# Side-chain changes in a minibinder against a carboxymuconolactone decarboxylase-like protein

Let's begin with a tryptophan. It sits near the start of the target chain, just after a proline, and offers a partner both a broad aromatic face and a hydrogen-bond donor. Our target is a carboxymuconolactone decarboxylase-like domain-containing protein from Bacillota, and our binder has 74 residues arranged in three helices.

Here is the target: MSQKLPWFVEEMKQYDPEYAEVIHEVVSKALDTRALDDKTKLLIVLALDAIKGASEGVKVLAKQARMAGASDEEIQETLRLAYFVSGMDVVKTSLNAFE

And here is the starting binder: SSEPEKDAEADRVLEEMIEEARGLSDSELDETFMAAFTAAEIASGPSDPASQRVHRDGSRLFDAVDEIDRRRRQ

Predicted starting complex, target first:
Amino acid sequence: MSQKLPWFVEEMKQYDPEYAEVIHEVVSKALDTRALDDKTKLLIVLALDAIKGASEGVKVLAKQARMAGASDEEIQETLRLAYFVSGMDVVKTSLNAFE
Amino acid sequence: SSEPEKDAEADRVLEEMIEEARGLSDSELDETFMAAFTAAEIASGPSDPASQRVHRDGSRLFDAVDEIDRRRRQ
């Protein structure tokens, strides 16, 4: 199967081909994961998209995670962890309001 | 449920995602595109039927969204 890259990685080849090759190698390395099972990998990326505010990405990844066997409880816990990590900076930053 | 029933359900989910994608904004379509790419690449390689379904549906969604995006640029 031919490996297809996101369009914006392909378009970078027109402007900076050597940089695009480095990006391609990093992407290939990052996606070459074999220690985590598919369910776990999909839940991790779901949490990352949730933190980024990628609403449509969350919708897609939640469906894919269920297809890989994730329960509703596993998805709920994943999203609660994403909220916890994302929200802690607010607690720290909020202290500045009380000088 | 049996493997053919799970395959049929996956096909229904895929068709729904593709139809919804046609109505998305460009930025929303990018999110769908990246999630589909990620799912397809993460699930590559295992012999497990569930993993194969994730790979197949991710790849098909990626291709469909790529085509929608291409047509919008013309």

That tryptophan is target Trp7. The binder's second and third helices reach from it to the target helix carrying Val60, Gln64 and Met67, where the first helix also rests. Every structure and every shift in binding I describe comes from computation, with nothing measured at the bench.

I compare each mutant with the working design, meaning the best one so far. Changes are always in the binder, and they carry forward only when I say so.

Mutant 1. We start with Asp57→Val in the third helix, where the aspartate lies against target Met67. With this change, the binder's predicted hold on the target loosens sharply. No reliable bound arrangement emerges, so I have no new contacts to explain the loss. Valine beside methionine is chemically reasonable, yet it fares badly in this sequence.

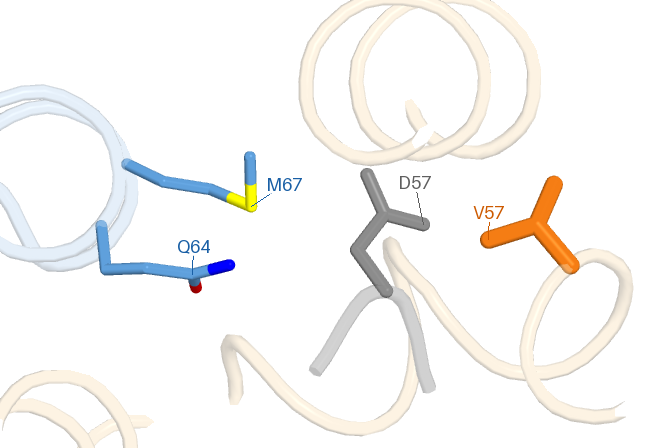
Asp57→Val overlaid on the earlier design's pose, with the old side chain gray, the new one orange, and target Gln64 and Met67 blue. The close-ups each come from a single predicted structure, whose polar contacts are dashed; the discussion ignores those that don't recur across predictions.

Mutant 2. Next door is Gly58→Glu, at a glycine that only grazes target Gln64. Carrying glutamate, the binder is predicted to be far weaker than the working design. Its position on the target becomes uncertain. I suspect there is too little room here for a long, charged side chain.

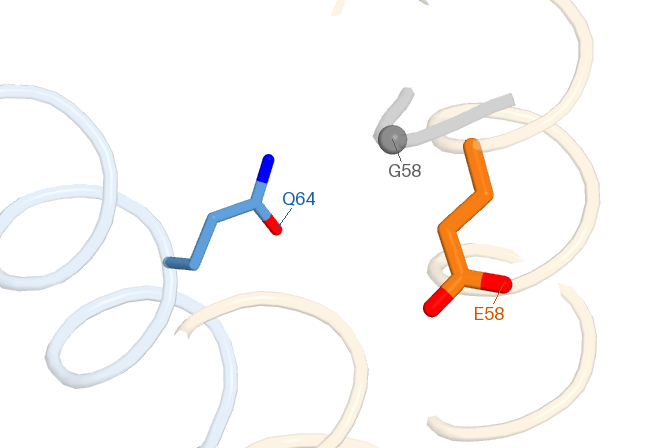
Gly58→Glu near target Gln64, overlaid on the earlier design's pose.

Mutant 3. Now consider Val54→Thr. This third-helix valine nestles against target Gln64, Met67 and Ala68. The threonine variant is expected to bind much less strongly, and it cannot be placed with confidence. Threonine has nearly the shape of valine, so the likely cost is putting a hydroxyl where a methyl group was sheltered from water.

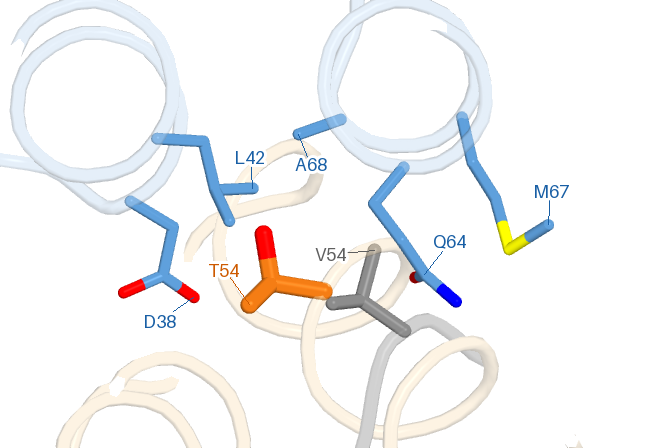
Val54→Thr on the earlier design's pose, with target Asp38, Leu42, Gln64, Met67 and Ala68.

Mutant 4. In the second helix, Met34→Lys replaces a side chain that touches target Pro6 and Phe8. Here's my read on the prediction: probably a loss in affinity. The modelled complex is too uncertain to give new contacts. Lysine is long and flexible like methionine, but its charged tip presumably suits those two nonpolar rings poorly.

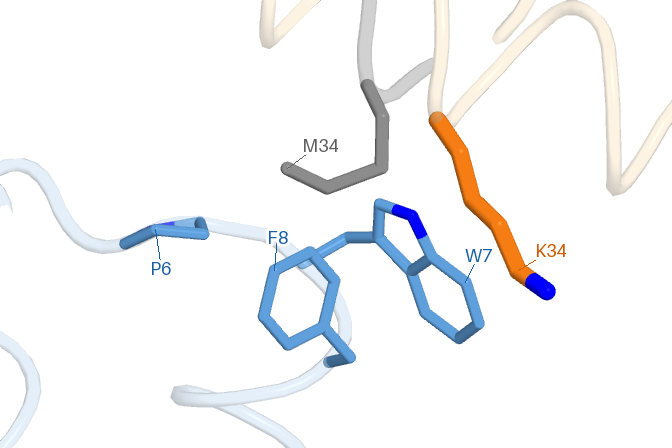
Met34→Lys beside target Pro6, Trp7 and Phe8.

Mutant 5. Val54→Asp returns us to the valine beside target Gln64, Met67 and Ala68. With aspartate in place, the target is predicted to be engaged far worse than by the working design. Again there is no trustworthy arrangement to inspect. Together with threonine, this suggests that the position needs a nonpolar side chain, and a carboxylate is especially costly to strip of water.

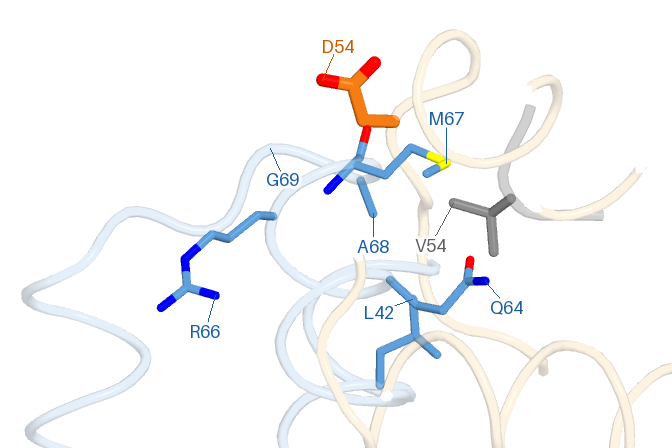
Val54→Asp on the earlier design's pose, among target residues including Leu42, Gln64, Met67 and Ala68.

Mutant 6. Phe33→Gln alters a second-helix residue whose ring leans on target Pro6 and Trp7. For this binder, the change helps predicted binding, and the mutant becomes the working design. Glutamine still touches Pro6 and hydrogen-bonds to the backbone of Trp7, while binder Asp30 now touches and hydrogen-bonds to that tryptophan. Farther off, binder Ile42 gains contact with target Asp38 and loses a backbone hydrogen bond to target Lys41. Removing the bulky ring may let the neighborhood settle around Trp7, though I can't credit any single bond.

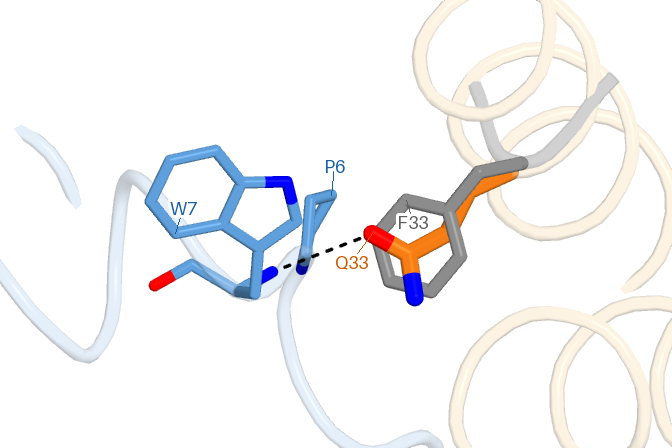
Phe33→Gln beside target Pro6 and Trp7.

Mutant 7. Late in the third helix comes Asp69→Ile. In the working design, this aspartate only brushes target Trp7. With isoleucine, the binder's computed hold tightens, and we carry the change forward. The new side chain rests against the tryptophan, plausibly giving its ring a better nonpolar partner. That seems to outweigh losses elsewhere: binder Met17 leaves target Val60, binder Asp30 stops packing against Trp7, and binder Asp57 loses a salt bridge to target Lys63.

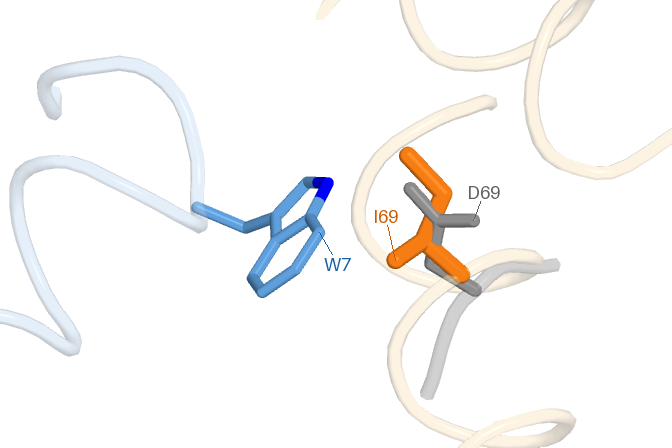
Asp69→Ile next to target Trp7.

Mutant 8. Asp57→Val comes up again, now alongside Gln33 and Ile69, with the aspartate still against target Met67. Carrying valine, the binder is predicted to be stronger than the working design, so this change stays too. Valine touches both Gln64 and Met67. Binder Val13 reaches Met67 as binder Arg53 leaves it, binder Met17 regains target Val60, and the backbone of binder Val54 hydrogen-bonds to Gln64. Why the reversal from the first mutant? Perhaps the two intervening changes steady the complex enough for nonpolar packing here to pay off. The same change can fare very differently in different backgrounds.

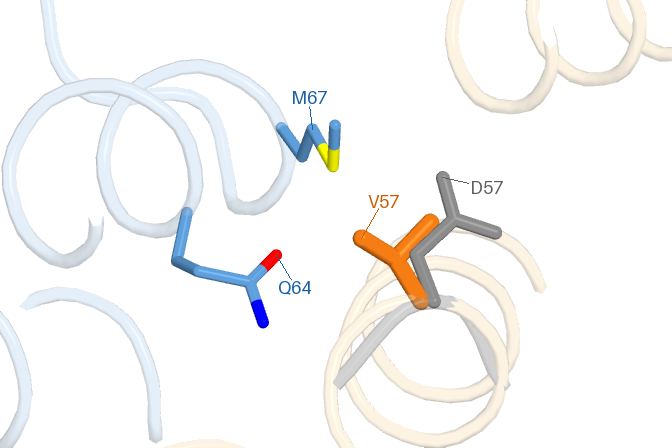
Asp57→Val beside target Gln64 and Met67.

Mutant 9. Ala50→Trp sits early in the third helix, where alanine makes only glancing contact with target Met67 and Ala68. The tryptophan variant is expected to bind less strongly. Its ring does reach target Ala68 and Gly69, and binder Ser59 gains a hydrogen bond to target Gln3. These contacts don't explain the loss, but they warn us against judging a change by added contact alone.

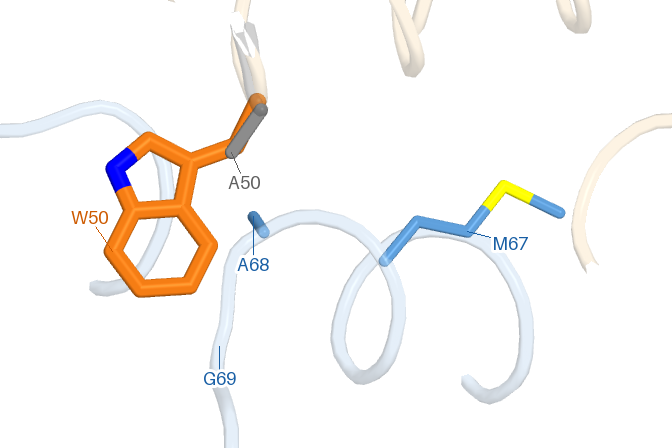
Ala50→Trp with target Met67, Ala68 and Gly69.

Mutant 10. In the first helix we have Met17→Leu, where methionine spans target Val60 and Lys63. My read on this one is probably no real difference in computed affinity. Leucine keeps Lys63 and trades Val60 for target Lys59, which also forms a salt bridge with binder Glu20. Binder Ser59 and Phe62 pick up target Gln3. Either nonpolar side chain seems adequate, and methionine stays.

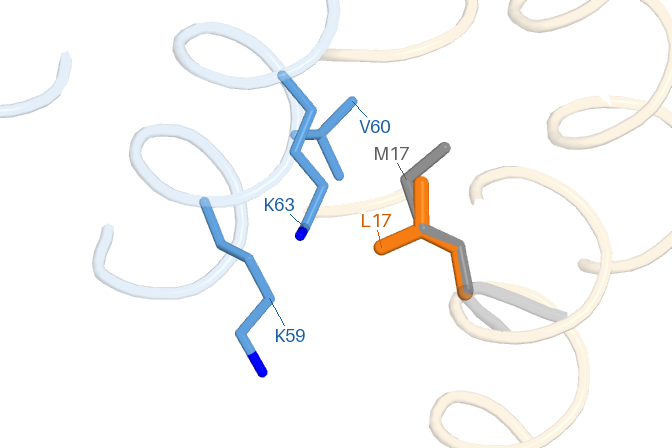
Met17→Leu near target Lys59, Val60 and Lys63.

Mutant 11. Phe62→Asp replaces a third-helix ring lying along target Lys4, Leu5 and Pro6. With aspartate in place, the target is predicted to be engaged about as well as by the working design. Aspartate hydrogen-bonds to target Gln3, and binder Glu41 adds hydrogen bonds to target Ser2 and Gln3. Meanwhile, binder Gln33 loses its bond to target Trp7, and binder Val57 slips off target Gln64. The new polar contacts may offset what is lost.

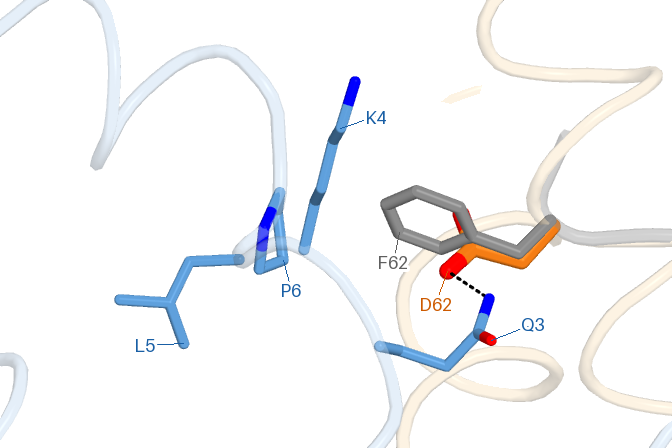
Phe62→Asp alongside target Gln3, Lys4, Leu5 and Pro6.

Mutant 12. Phe37→Asp makes the same swap in the second helix, where the ring meets target Leu5, Pro6, Val27 and Leu31. For this binder, the change hinders predicted binding. Aspartate scarcely reaches target Lys4 and Pro6, and nothing is gained elsewhere. The phenylalanine probably fills a hydrophobic patch that a short, charged side chain cannot cover.

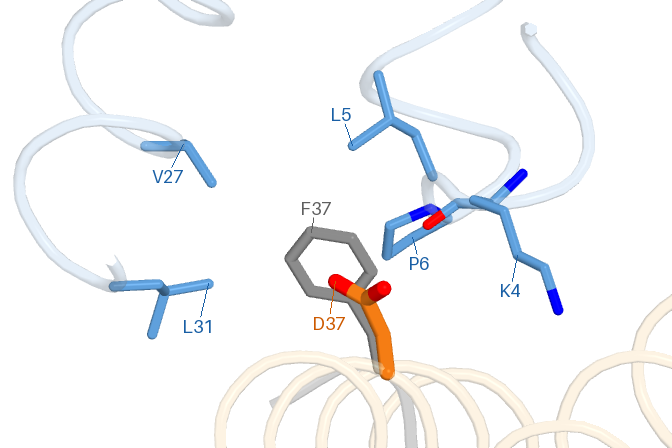
Phe37→Asp with target Lys4, Leu5, Pro6, Val27 and Leu31.

Mutant 13. Along the same helix is Ala39→Thr, at an alanine touching target Gln64. With threonine, the modelled hold on the target is essentially unchanged. The new side chain hydrogen-bonds to Gln64 and also reaches target Leu42 and Leu61. However, binder Ala35 loses Leu61 and binder Ile42 loses target Val45, so the packing seems merely redistributed.

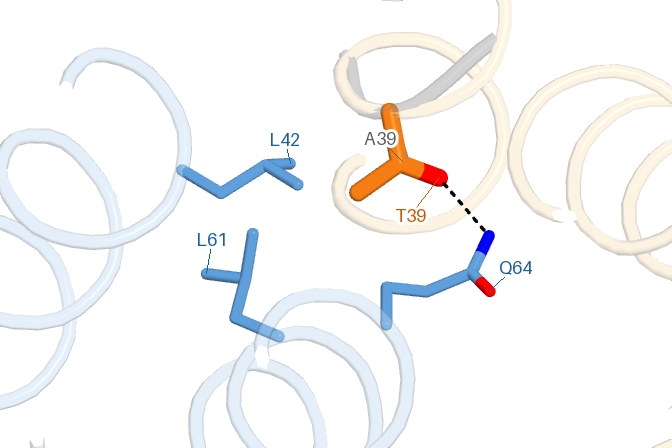
Ala39→Thr among target Leu42, Leu61 and Gln64.

Mutant 14. Asp63→Gln concerns a third-helix aspartate that forms a salt bridge with target Lys4. Carrying glutamine, the binder is expected to bind much like the working design. Glutamine finds no lasting partner on the target. The bridge may be worth little because water competes for both charges, or because binder Asp66 also pairs with that lysine.

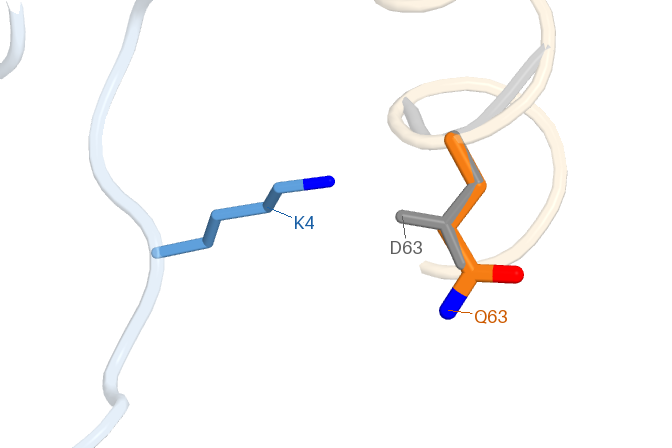
Asp63→Gln near target Lys4.

Mutant 15. At the binder's far end is Arg73→Leu. Arginine lies against target Trp7 and forms a salt bridge with target Glu11. The leucine variant is predicted to bind about as strongly. It keeps the tryptophan contact and gives up the bridge, which suggests that this charge pair is also dispensable.

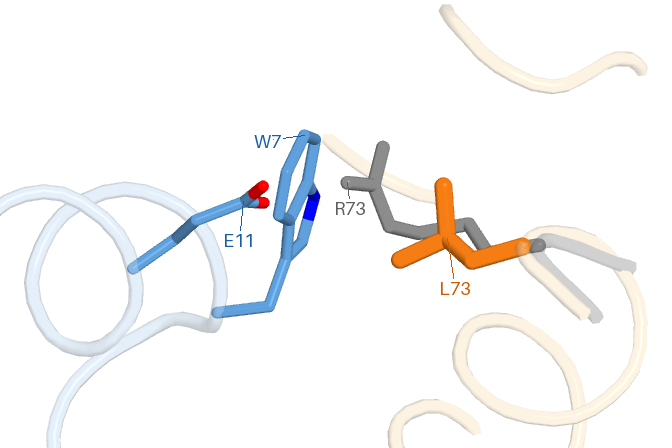
Arg73→Leu beside target Trp7 and Glu11.

Mutant 16. Ala39→Tyr revisits the alanine against target Gln64. Here's my read: probably a loss in predicted affinity. Tyrosine reaches instead to target Asp38, Lys41 and Leu42, hydrogen-bonding to Asp38. Binder Ile42 loses Asp38 and Lys41 and takes over target Leu31 from binder Glu41, while the backbone of binder Thr38 bonds to Lys41. Since threonine is tolerated, I infer that the much larger ring displaces its neighbors.

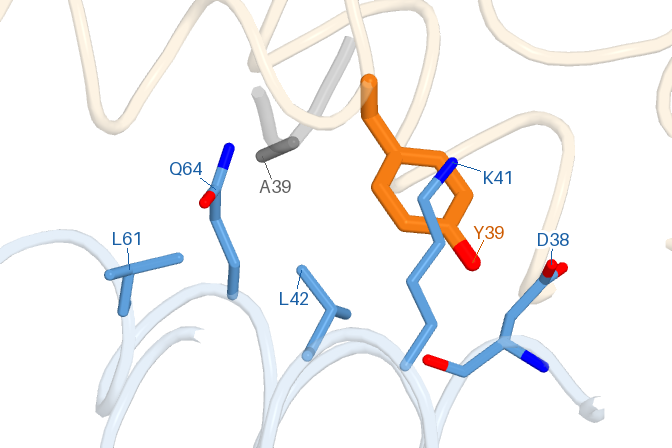
Ala39→Tyr with target Asp38, Lys41, Leu42, Leu61 and Gln64.

Mutant 17. Gln33→Met replaces the glutamine that touches target Pro6 and bonds to the backbone of target Trp7. With methionine in place, the target is engaged about as well as before, according to the prediction. Methionine contacts both residues without that hydrogen bond, binder Asp30 packs against Trp7 again, and binder Ser59 bonds to target Gln3. So glutamine's earlier advantage over phenylalanine may owe more to a slim, flexible shape than to polarity.

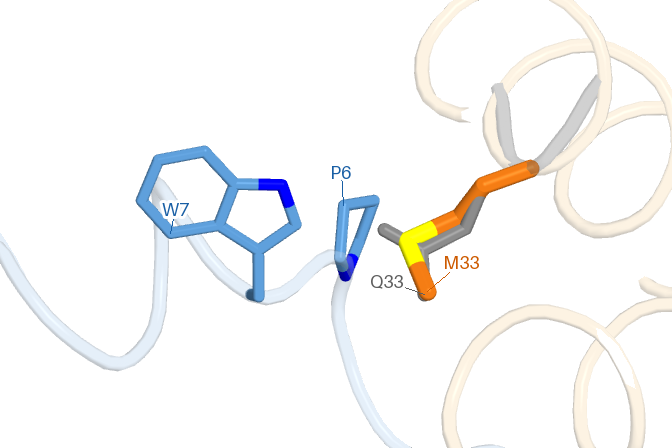
Gln33→Met beside target Pro6 and Trp7.

Mutant 18. Glu31→Tyr lies in the second helix. Glutamate rests against target Ala54 and Glu56 and hydrogen-bonds to the backbone of target Ser55 and Glu56. For this binder, tyrosine hinders computed binding. Only the Ala54 contact survives at this position, although binder Asp30, Phe37 and Glu41 gain contacts near the target's amino terminus. Backbone NH groups at the start of a helix need acceptors, and tyrosine probably cannot put one in the same place.

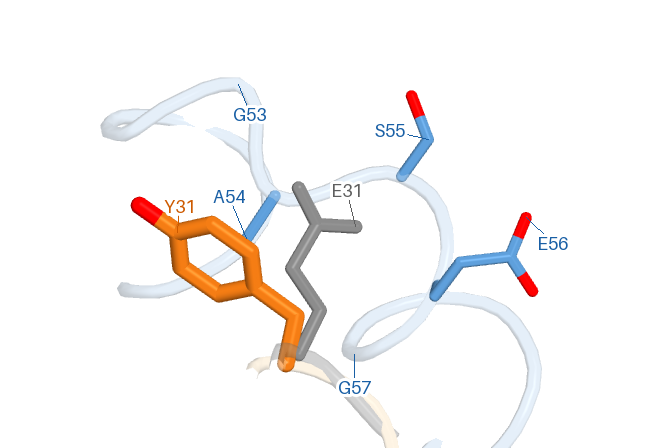
Glu31→Tyr along target Gly53, Ala54, Ser55, Glu56 and Gly57.

Mutant 19. Glu31→Gln changes that same glutamate, with its bonds to the backbone of target Ser55 and Glu56. With glutamine, the binder's predicted hold is about the same. Both backbone bonds persist, as does the packing against target Ala54 and Glu56. What seems to matter is a well-placed acceptor oxygen, charged or neutral.

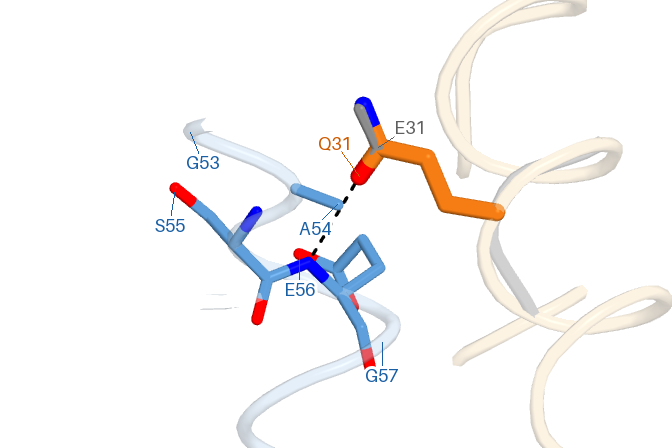
Glu31→Gln along the target stretch from Gly53 to Gly57.

The best design overall is therefore mutant 8, which carries Phe33→Gln, Asp69→Ile and Asp57→Val. It is predicted to bind far better than the start, and its interface is modelled with confidence.

Here is its sequence: SSEPEKDAEADRVLEEMIEEARGLSDSELDETQMAAFTAAEIASGPSDPASQRVHRVGSRLFDAVDEIIRRRRQ

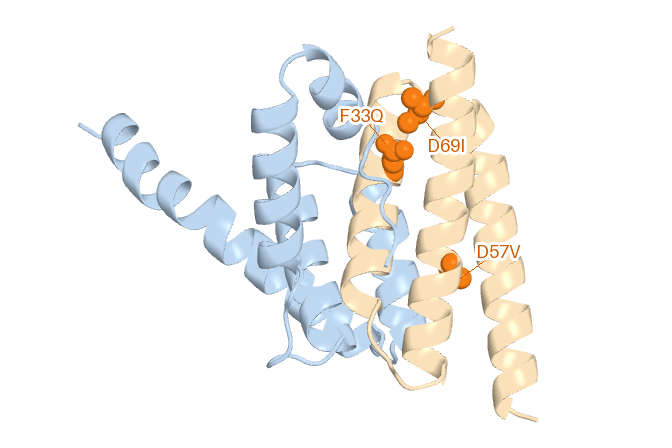
The whole final complex, with the target pale blue, the binder pale orange, and the changed side chains Gln33, Val57 and Ile69 as orange spheres.

So what does this target want? Around target Trp7, the predictions favor a nonpolar partner such as isoleucine at binder position 69, and flexible glutamine or methionine at 33. Nearby, they favor keeping binder Met34 against target Pro6 and Phe8, and binder Phe37 on the patch that includes target Val27 and Leu31.

Along target Gln64 and Met67, they favor valine at binder position 54, and also at 57 once Gln33 and Ile69 are present. Binder position 39 does best with something small, alanine or threonine, and glycine is preferred to glutamate at 58. At binder position 31, either glutamate or glutamine supplies an acceptor for the target's backbone. There is more freedom at binder positions 17, 62, 63 and 73, each of which tolerates the one change tried.

Finally, the predictions argue against polar replacements at binder position 54, charge at 34 or 37, and bulky rings at 31, 33, 39 or 50.